Designing a minibinder for a bacterial methyltransferase

This site poses a problem of both backbone and side-chain chemistry: its exposed strand edges offer hydrogen bonds, while the surface around them mixes hydrophobic patches with acidic groups. It belongs to methylated-DNA--protein-cysteine methyltransferase from Shewanella colwelliana. All structures and binding outcomes here are computed predictions, and none has been measured in an experiment.

Target sequence: MGTMVLAANEYGLTDLTFLSQNEEWPTRNITLMDGLPATKNLAEQHIDQAVKQIELYLNGELNEFSVPLAPVGTEFQHQVWQALLALPFGTACSYSDIAKQIERPKAVRAVGSANGANHIALLIPCHRVIGKSGALTGYAYGVEIKRRLLMIEAAI

Starting binder, 67 residues: MRVYISSDEDGNIYIKVREGDNVFVLWPRRPPGSPPQSPEALRRDPEVRRLIRAFVAFVRRRLARRR

The binder's first strand pairs with target Asn29 to Met33, its third strand pairs with target Met4 to Ala8, and its second helix lies across the target's sheet. Each trial edits the current lead, initially the starting binder, and edits carry forward only when predicted to be advantageous.

1. What happens on changing isoleucine 5 to leucine and arginine 49 to glutamine? The pair is predicted to be tolerated, leaving the current lead in place. Leu5 rests against target Leu32 as isoleucine does, keeps the backbone hydrogen bond to target Met33 and adds one to target Gly35. Either aliphatic shape seems to fit. Position 49, in the second helix, has no lasting contact with the target in either form.

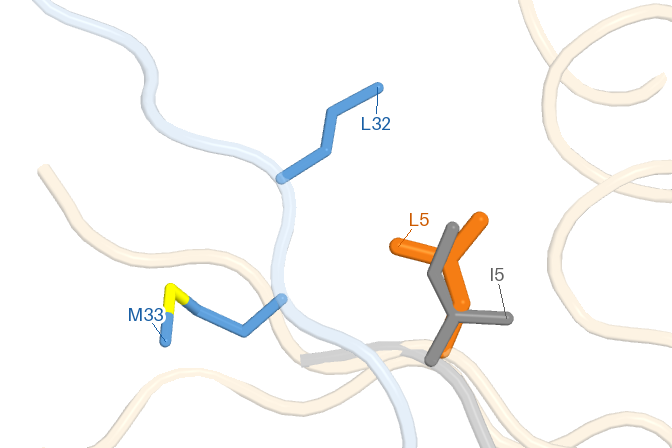
Isoleucine 5 to leucine beside target Leu32 and Met33, with the old side chain in gray, the new one in orange and target residues in blue. Dashes in these pictures mark polar contacts in a single prediction; only those that persist from model to model count as bonds in the text.

2. How does the binder fare with tyrosine 4 to arginine and tryptophan 27 to arginine? These edits are predicted to be severely damaging and are discarded. Arg4 gives up the tyrosine's packing against target Met33, Gly35 and Leu36. In the third strand, Trp27 covers target Met4, Leu6, Val51, Ile54 and Glu55; arginine keeps the backbone bond but trades that coverage for a salt bridge to target Glu55. Flexible, charged chains probably replace rings poorly on these largely hydrophobic patches, though the two effects cannot be separated.

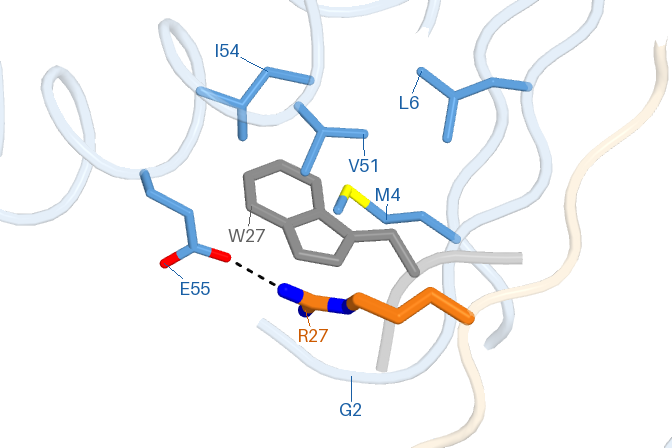
Tryptophan 27 to arginine among target Met4, Leu6, Val51, Ile54 and Glu55.

3. What about tyrosine 4 to tryptophan with asparagine 22 to leucine? This combination is predicted to be advantageous and becomes the current lead. Trp4 still lies against target Met33 and Leu36, and reaches target Pro37 in place of Gly35. In the third strand, Leu22 settles against target Asn9, which asparagine only grazes. Broader nonpolar contact at either position may explain the gain, which comes despite the loss of binder Ile5's backbone bond to target Met33.

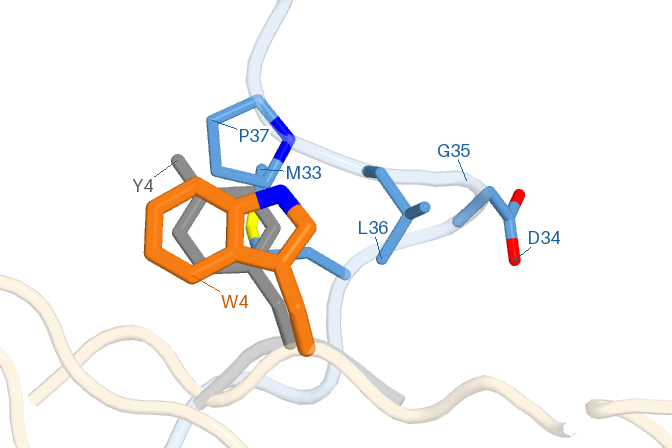
Tyrosine 4 to tryptophan alongside target Met33 through Pro37.

4. What follows from leucine 51 to arginine and phenylalanine 55 to leucine? The two second-helix edits are predicted to be tolerated, and neither is kept. Arg51 loses the leucine's contact with target Gln21 and merely brushes target Thr3. Leu55 still meets target Val5, suggesting that a smaller hydrophobic side chain can do the ring's job here.

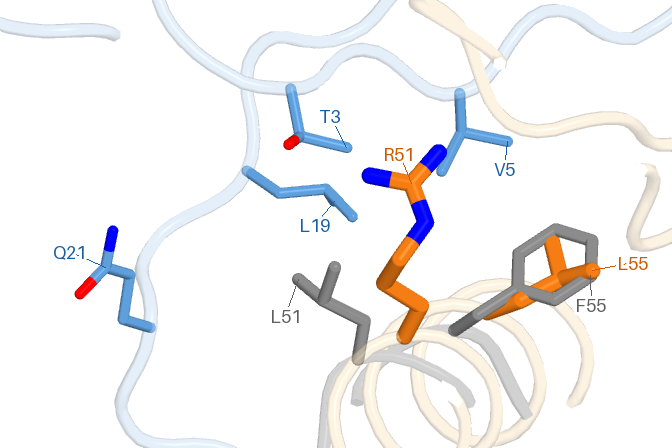
Phenylalanine 55 to leucine and leucine 51 to arginine, with target Thr3, Val5, Leu19 and Gln21.

5. Does it matter if the edits are arginine 2 to glutamate and arginine 60 to alanine? The predicted effect is neutral, so the current lead stands. Glu2 leans on target Met33 just as arginine does, so this contact appears indifferent to the sign of the charge. Ala60 cannot make the arginine's hydrogen bond to the backbone of target Arg28, yet little seems to depend on it.

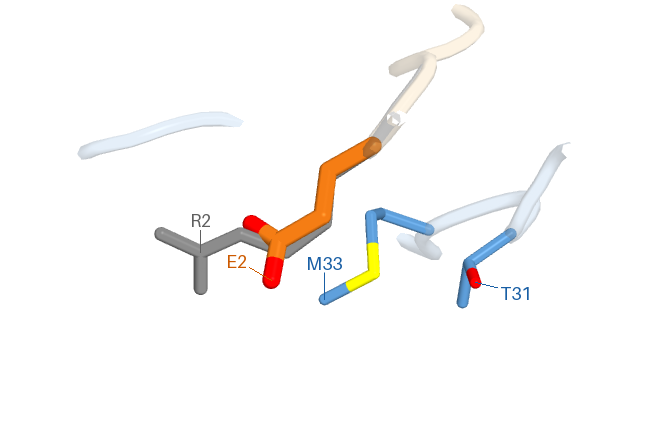
Arginine 2 to glutamate near target Thr31 and Met33.

6. What comes of isoleucine 5 to valine, valine 23 to threonine and proline 28 to histidine? Together they are predicted to be strongly advantageous, and all three enter the current lead. Val5, like the isoleucine it replaces, only skims the target. Thr23 stays against target Glu44 and Ile47 and adds a hydrogen bond to target Asn41. His28 hydrogen-bonds to target Thr3, which proline scarcely reaches, and neighbouring binder Arg29 gains a backbone bond to target Gly2. Proline restricts the backbone and lacks an amide hydrogen, so removing it may let the strand pairing extend, although no edit is tested alone.

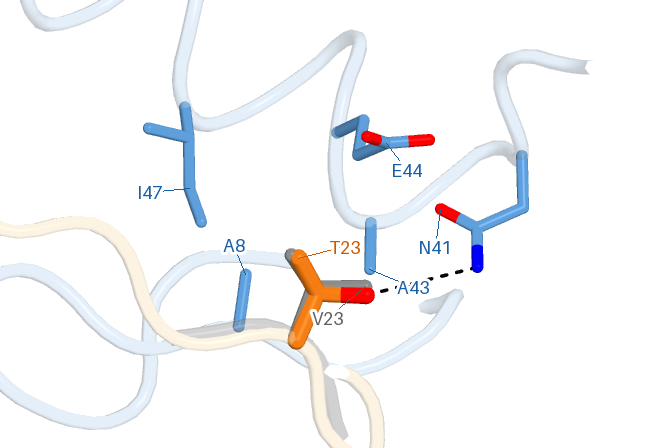
Valine 23 to threonine among target Ala8, Asn41, Ala43, Glu44 and Ile47.

7. And if the edits are threonine 23 to valine and proline 36 to arginine? They are predicted to be tolerated and are not adopted. Val23 loses the hydrogen bond to target Asn41, but keeps its backbone bond to target Ala8 and nestles against target Ala43, Glu44 and Ile47. Loop position 36 has no persistent target partner before or after. The threonine hydroxyl therefore seems unlikely to be the main source of the previous gain.

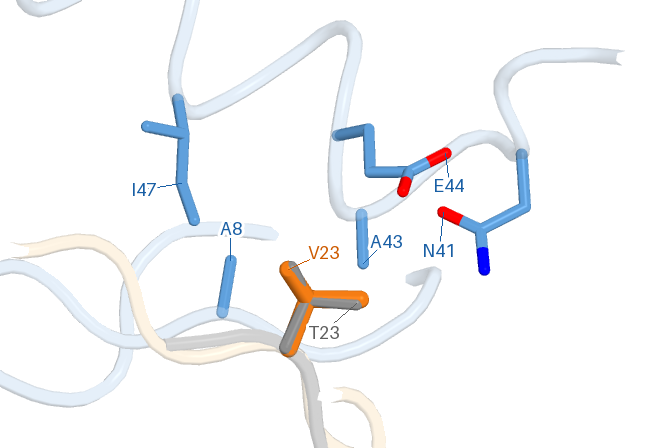
Threonine 23 to valine with target Ala8, Asn41, Ala43, Glu44 and Ile47.

8. What is the effect of tyrosine 14 to phenylalanine and glutamate 40 to alanine? The prediction is essentially unchanged, and so is the current lead. Without its hydroxyl, the second-strand ring makes fuller contact with target Val51, a reasonable hydrophobic match that brings no evident benefit. Position 40, in the first helix, engages the target with neither side chain.

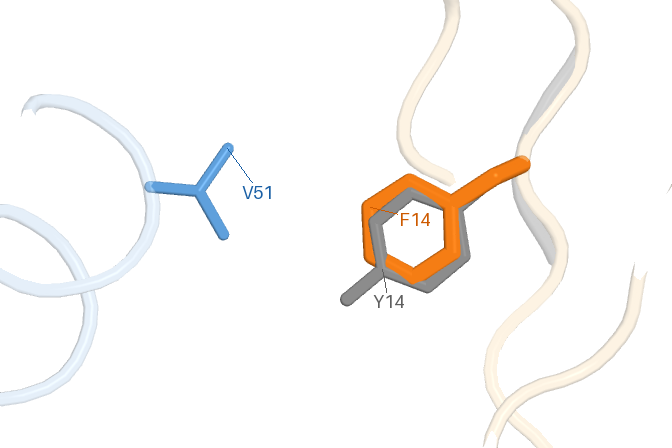
Tyrosine 14 to phenylalanine beside target Val51.

9. How do leucine 22 to lysine, leucine 26 to tyrosine and arginine 43 to valine turn out? The set is predicted to be highly damaging and is dropped. Lys22 loses the packing against target Asn9. Tyr26 keeps target Thr3 but exchanges target Val5 for Leu19, perhaps because the ring is too bulky for the leucine's place. Short, uncharged Val43 forfeits both the contact with target Leu32 and the salt bridge to target Asp34. Binder Met1 also loses its backbone bonds, hinting at a wider disturbance that any of these edits could cause.

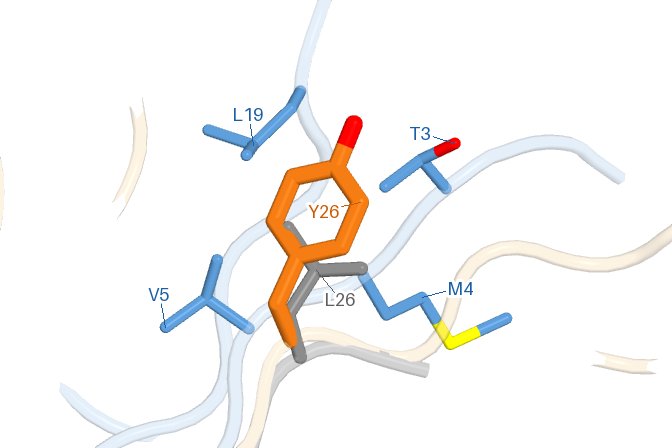
Leucine 26 to tyrosine near target Thr3, Met4, Val5 and Leu19.

10. What results from arginine 2 to valine, arginine 18 to asparagine and arginine 29 to threonine? A damaging effect is predicted, so the arginines stay. Val2 retains only a glancing contact with target Met33. Asn18, in the second strand, loses the salt bridge to target Glu44 and the hydrogen bond to the backbone of target Thr39. Thr29 still pairs with target Gly2 but no longer reaches target Glu55 or Leu58. Leaving two glutamates without these positive partners is a plausible cause.

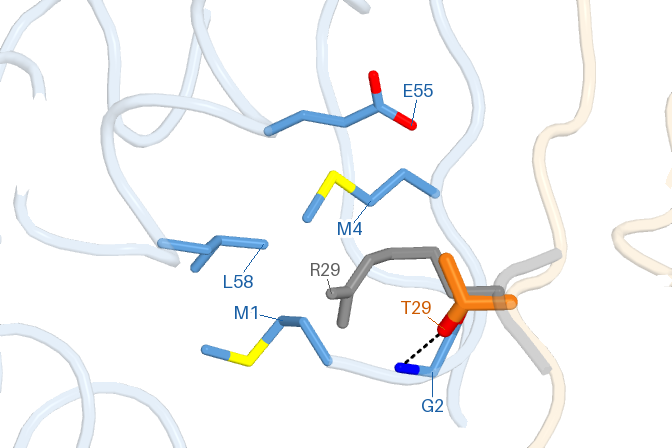
Arginine 29 to threonine with target Met1, Gly2, Met4, Glu55 and Leu58.

11. What of arginine 18 to lysine, arginine 50 to lysine and arginine 60 to lysine? These are predicted to be tolerated, without displacing the current lead. Lys18 preserves the bonds to target Glu44 and Thr39, supporting the idea that reach and positive charge matter there. Lys50 just grazes target Gln21, while Lys60 swaps hydrogen bonds to the backbone of target Pro26 and Arg28 for contact with target Trp25.

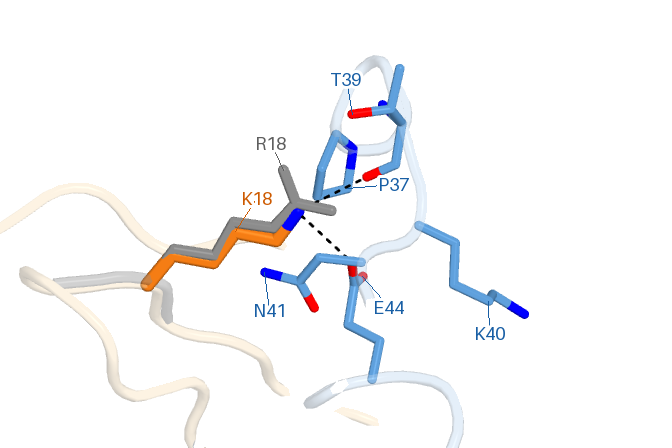
Arginine 18 to lysine near target Pro37, Thr39, Asn41 and Glu44.

12. How does the design respond to arginine 50 to lysine and alanine 54 to serine? The pair is predicted to make little difference and is left behind. Neither side chain at position 50 holds a target contact. The more polar Ser54 loosens the alanine's fit against target Leu19 and lightly brushes target Gln21 and Glu23, so this small contact appears dispensable.

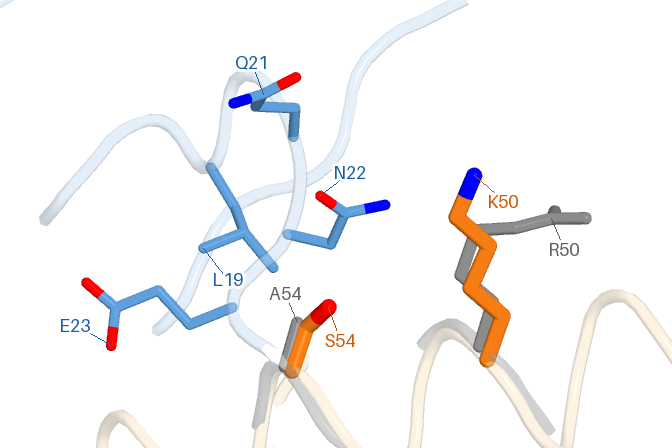
Alanine 54 to serine and arginine 50 to lysine, with target Leu19, Gln21, Asn22 and Glu23.

13. What happens with methionine 1 to tyrosine, tryptophan 4 to methionine and phenylalanine 24 to valine? The trio is predicted to be tolerated, and the current lead carries on. Position 1 bonds to target Asn29 and Thr31 through its backbone, which tyrosine supplies equally well. Met4 keeps target Met33 and Leu36 while losing Pro37, and Val24 still covers target Ala7. Positions 4 and 24 apparently manage with nonpolar side chains that lack a ring.

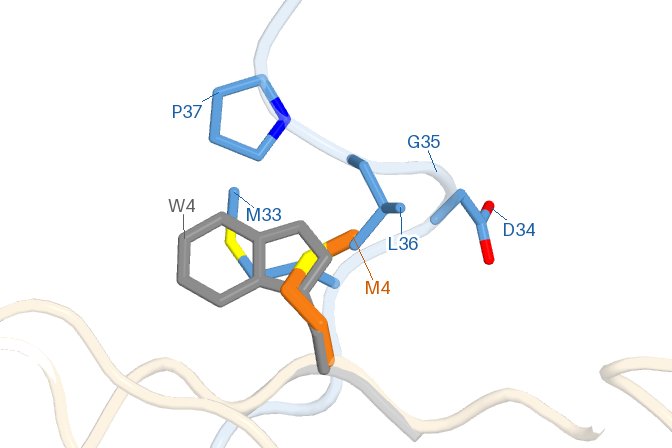
Tryptophan 4 to methionine alongside target Met33 through Pro37.

14. Where do tryptophan 4 to tyrosine, leucine 22 to arginine and histidine 28 to phenylalanine take the design? They are predicted to be damaging and are set aside. Tyr4 meets the same target residues as tryptophan, so the contacts point more toward the other edits. Arg22 loses its hold on target Asn9, and Phe28 has no ring nitrogen to hydrogen-bond with target Thr3. Farther along the binder, Arg65 also loses its bonds to target Asp15 and His119, leaving the cause uncertain.

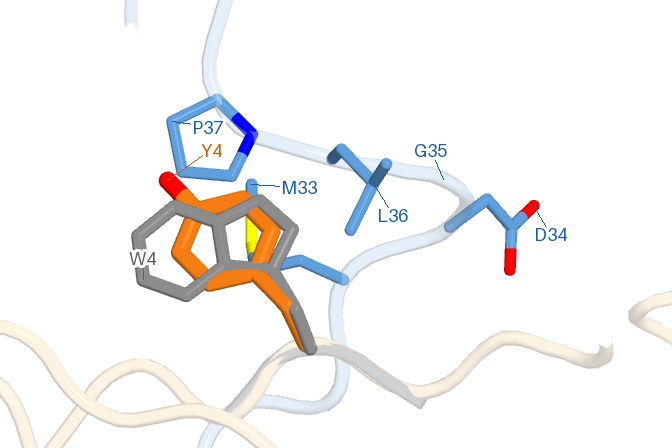
Tryptophan 4 to tyrosine alongside target Met33 through Pro37.

15. What do valine 25 to tyrosine and phenylalanine 58 to asparagine do? They are predicted to be very damaging, and neither is retained. Tyr25 preserves the backbone bond to target Leu6 and the contact with target Ile47, even adding a hydrogen bond to target Asp48. Small, polar Asn58, however, gives up the ring's packing against target Val5 and Thr17. Losing that support for the second helix is the likelier explanation, though a cost from the bulkier Tyr25 cannot be excluded.

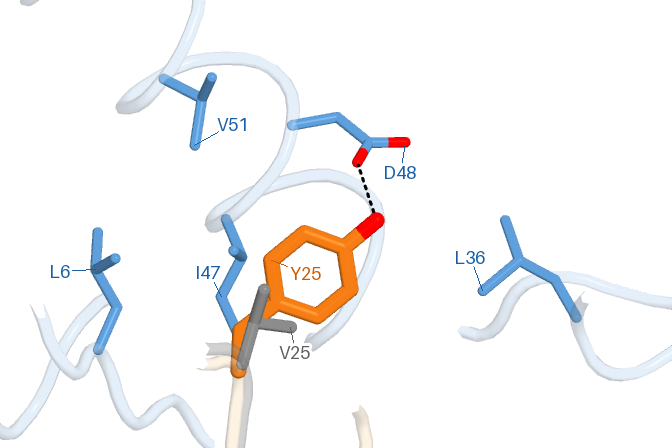
Valine 25 to tyrosine among target Leu6, Leu36, Ile47, Asp48 and Val51.

16. How about phenylalanine 24 to lysine, arginine 30 to tyrosine and phenylalanine 58 to isoleucine? The prediction is that they are severely damaging, so the current lead remains. Charged Lys24 makes only faint contact with target Ala7, which both phenylalanine and valine cover. Ile58 is hydrophobic, but sits against target Leu19 instead of Val5 and Thr17, suggesting that shape matters too. Loop position 30 has no regular target contact either way, so the loss probably arises at position 24, position 58 or both.

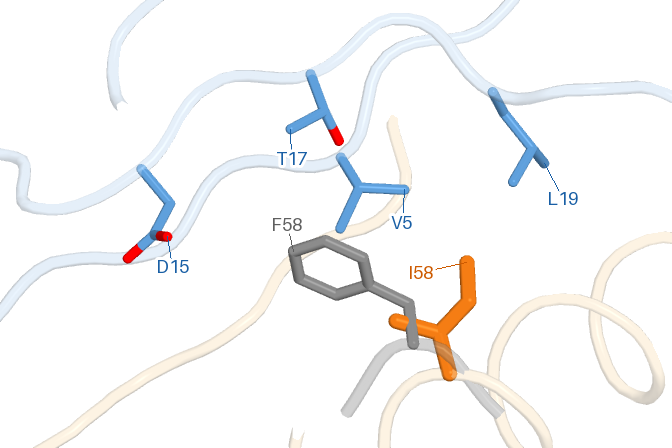
Phenylalanine 58 to isoleucine near target Val5, Asp15, Thr17 and Leu19.

The best design overall comes from trial 6. It carries tyrosine 4 to tryptophan, isoleucine 5 to valine, asparagine 22 to leucine, valine 23 to threonine and proline 28 to histidine. It is predicted to be far better than the start, with a confidently modelled interface.

Final binder: MRVWVSSDEDGNIYIKVREGDLTFVLWHRRPPGSPPQSPEALRRDPEVRRLIRAFVAFVRRRLARRR

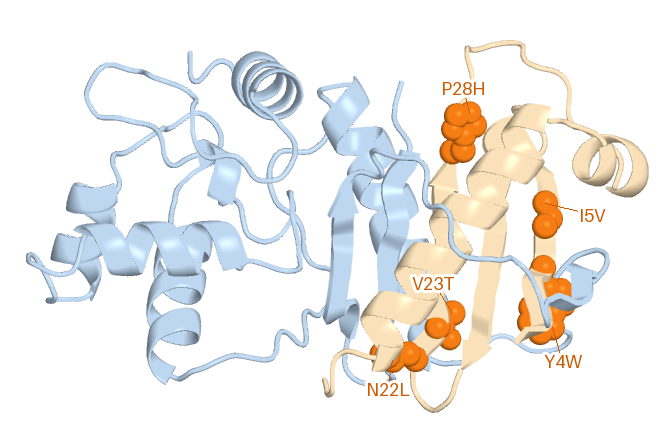
The whole final complex, with the target in pale blue, the binder in pale orange and side chains that differ from the start as orange spheres.

The predictions favor a binder that pairs with both target strand edges, through the backbone of positions 1 and 3 on one side and 23, 25, 27 and 29 on the other. Around that framework, they favor tryptophan at 27 over the patch containing target Met4, Val51 and Ile54, and phenylalanine at 58 over target Val5 and Thr17. They also favor tryptophan or methionine at binder position 4, leucine at 22 and 26, threonine or valine at 23, a nonpolar residue at 24 and histidine at 28. Long, positive side chains at 18, 29 and 43 complement target Glu44, Glu55 and Asp34, respectively.

Because the edits come in groups, these preferences are inferences. Binder positions 2, 49, 50 and 60 appear permissive. The predictions weigh against positive charges at packing positions 4, 22, 24 and 27, against replacing the ring at 58 with a smaller side chain, and against short, neutral residues at 18, 29 and 43.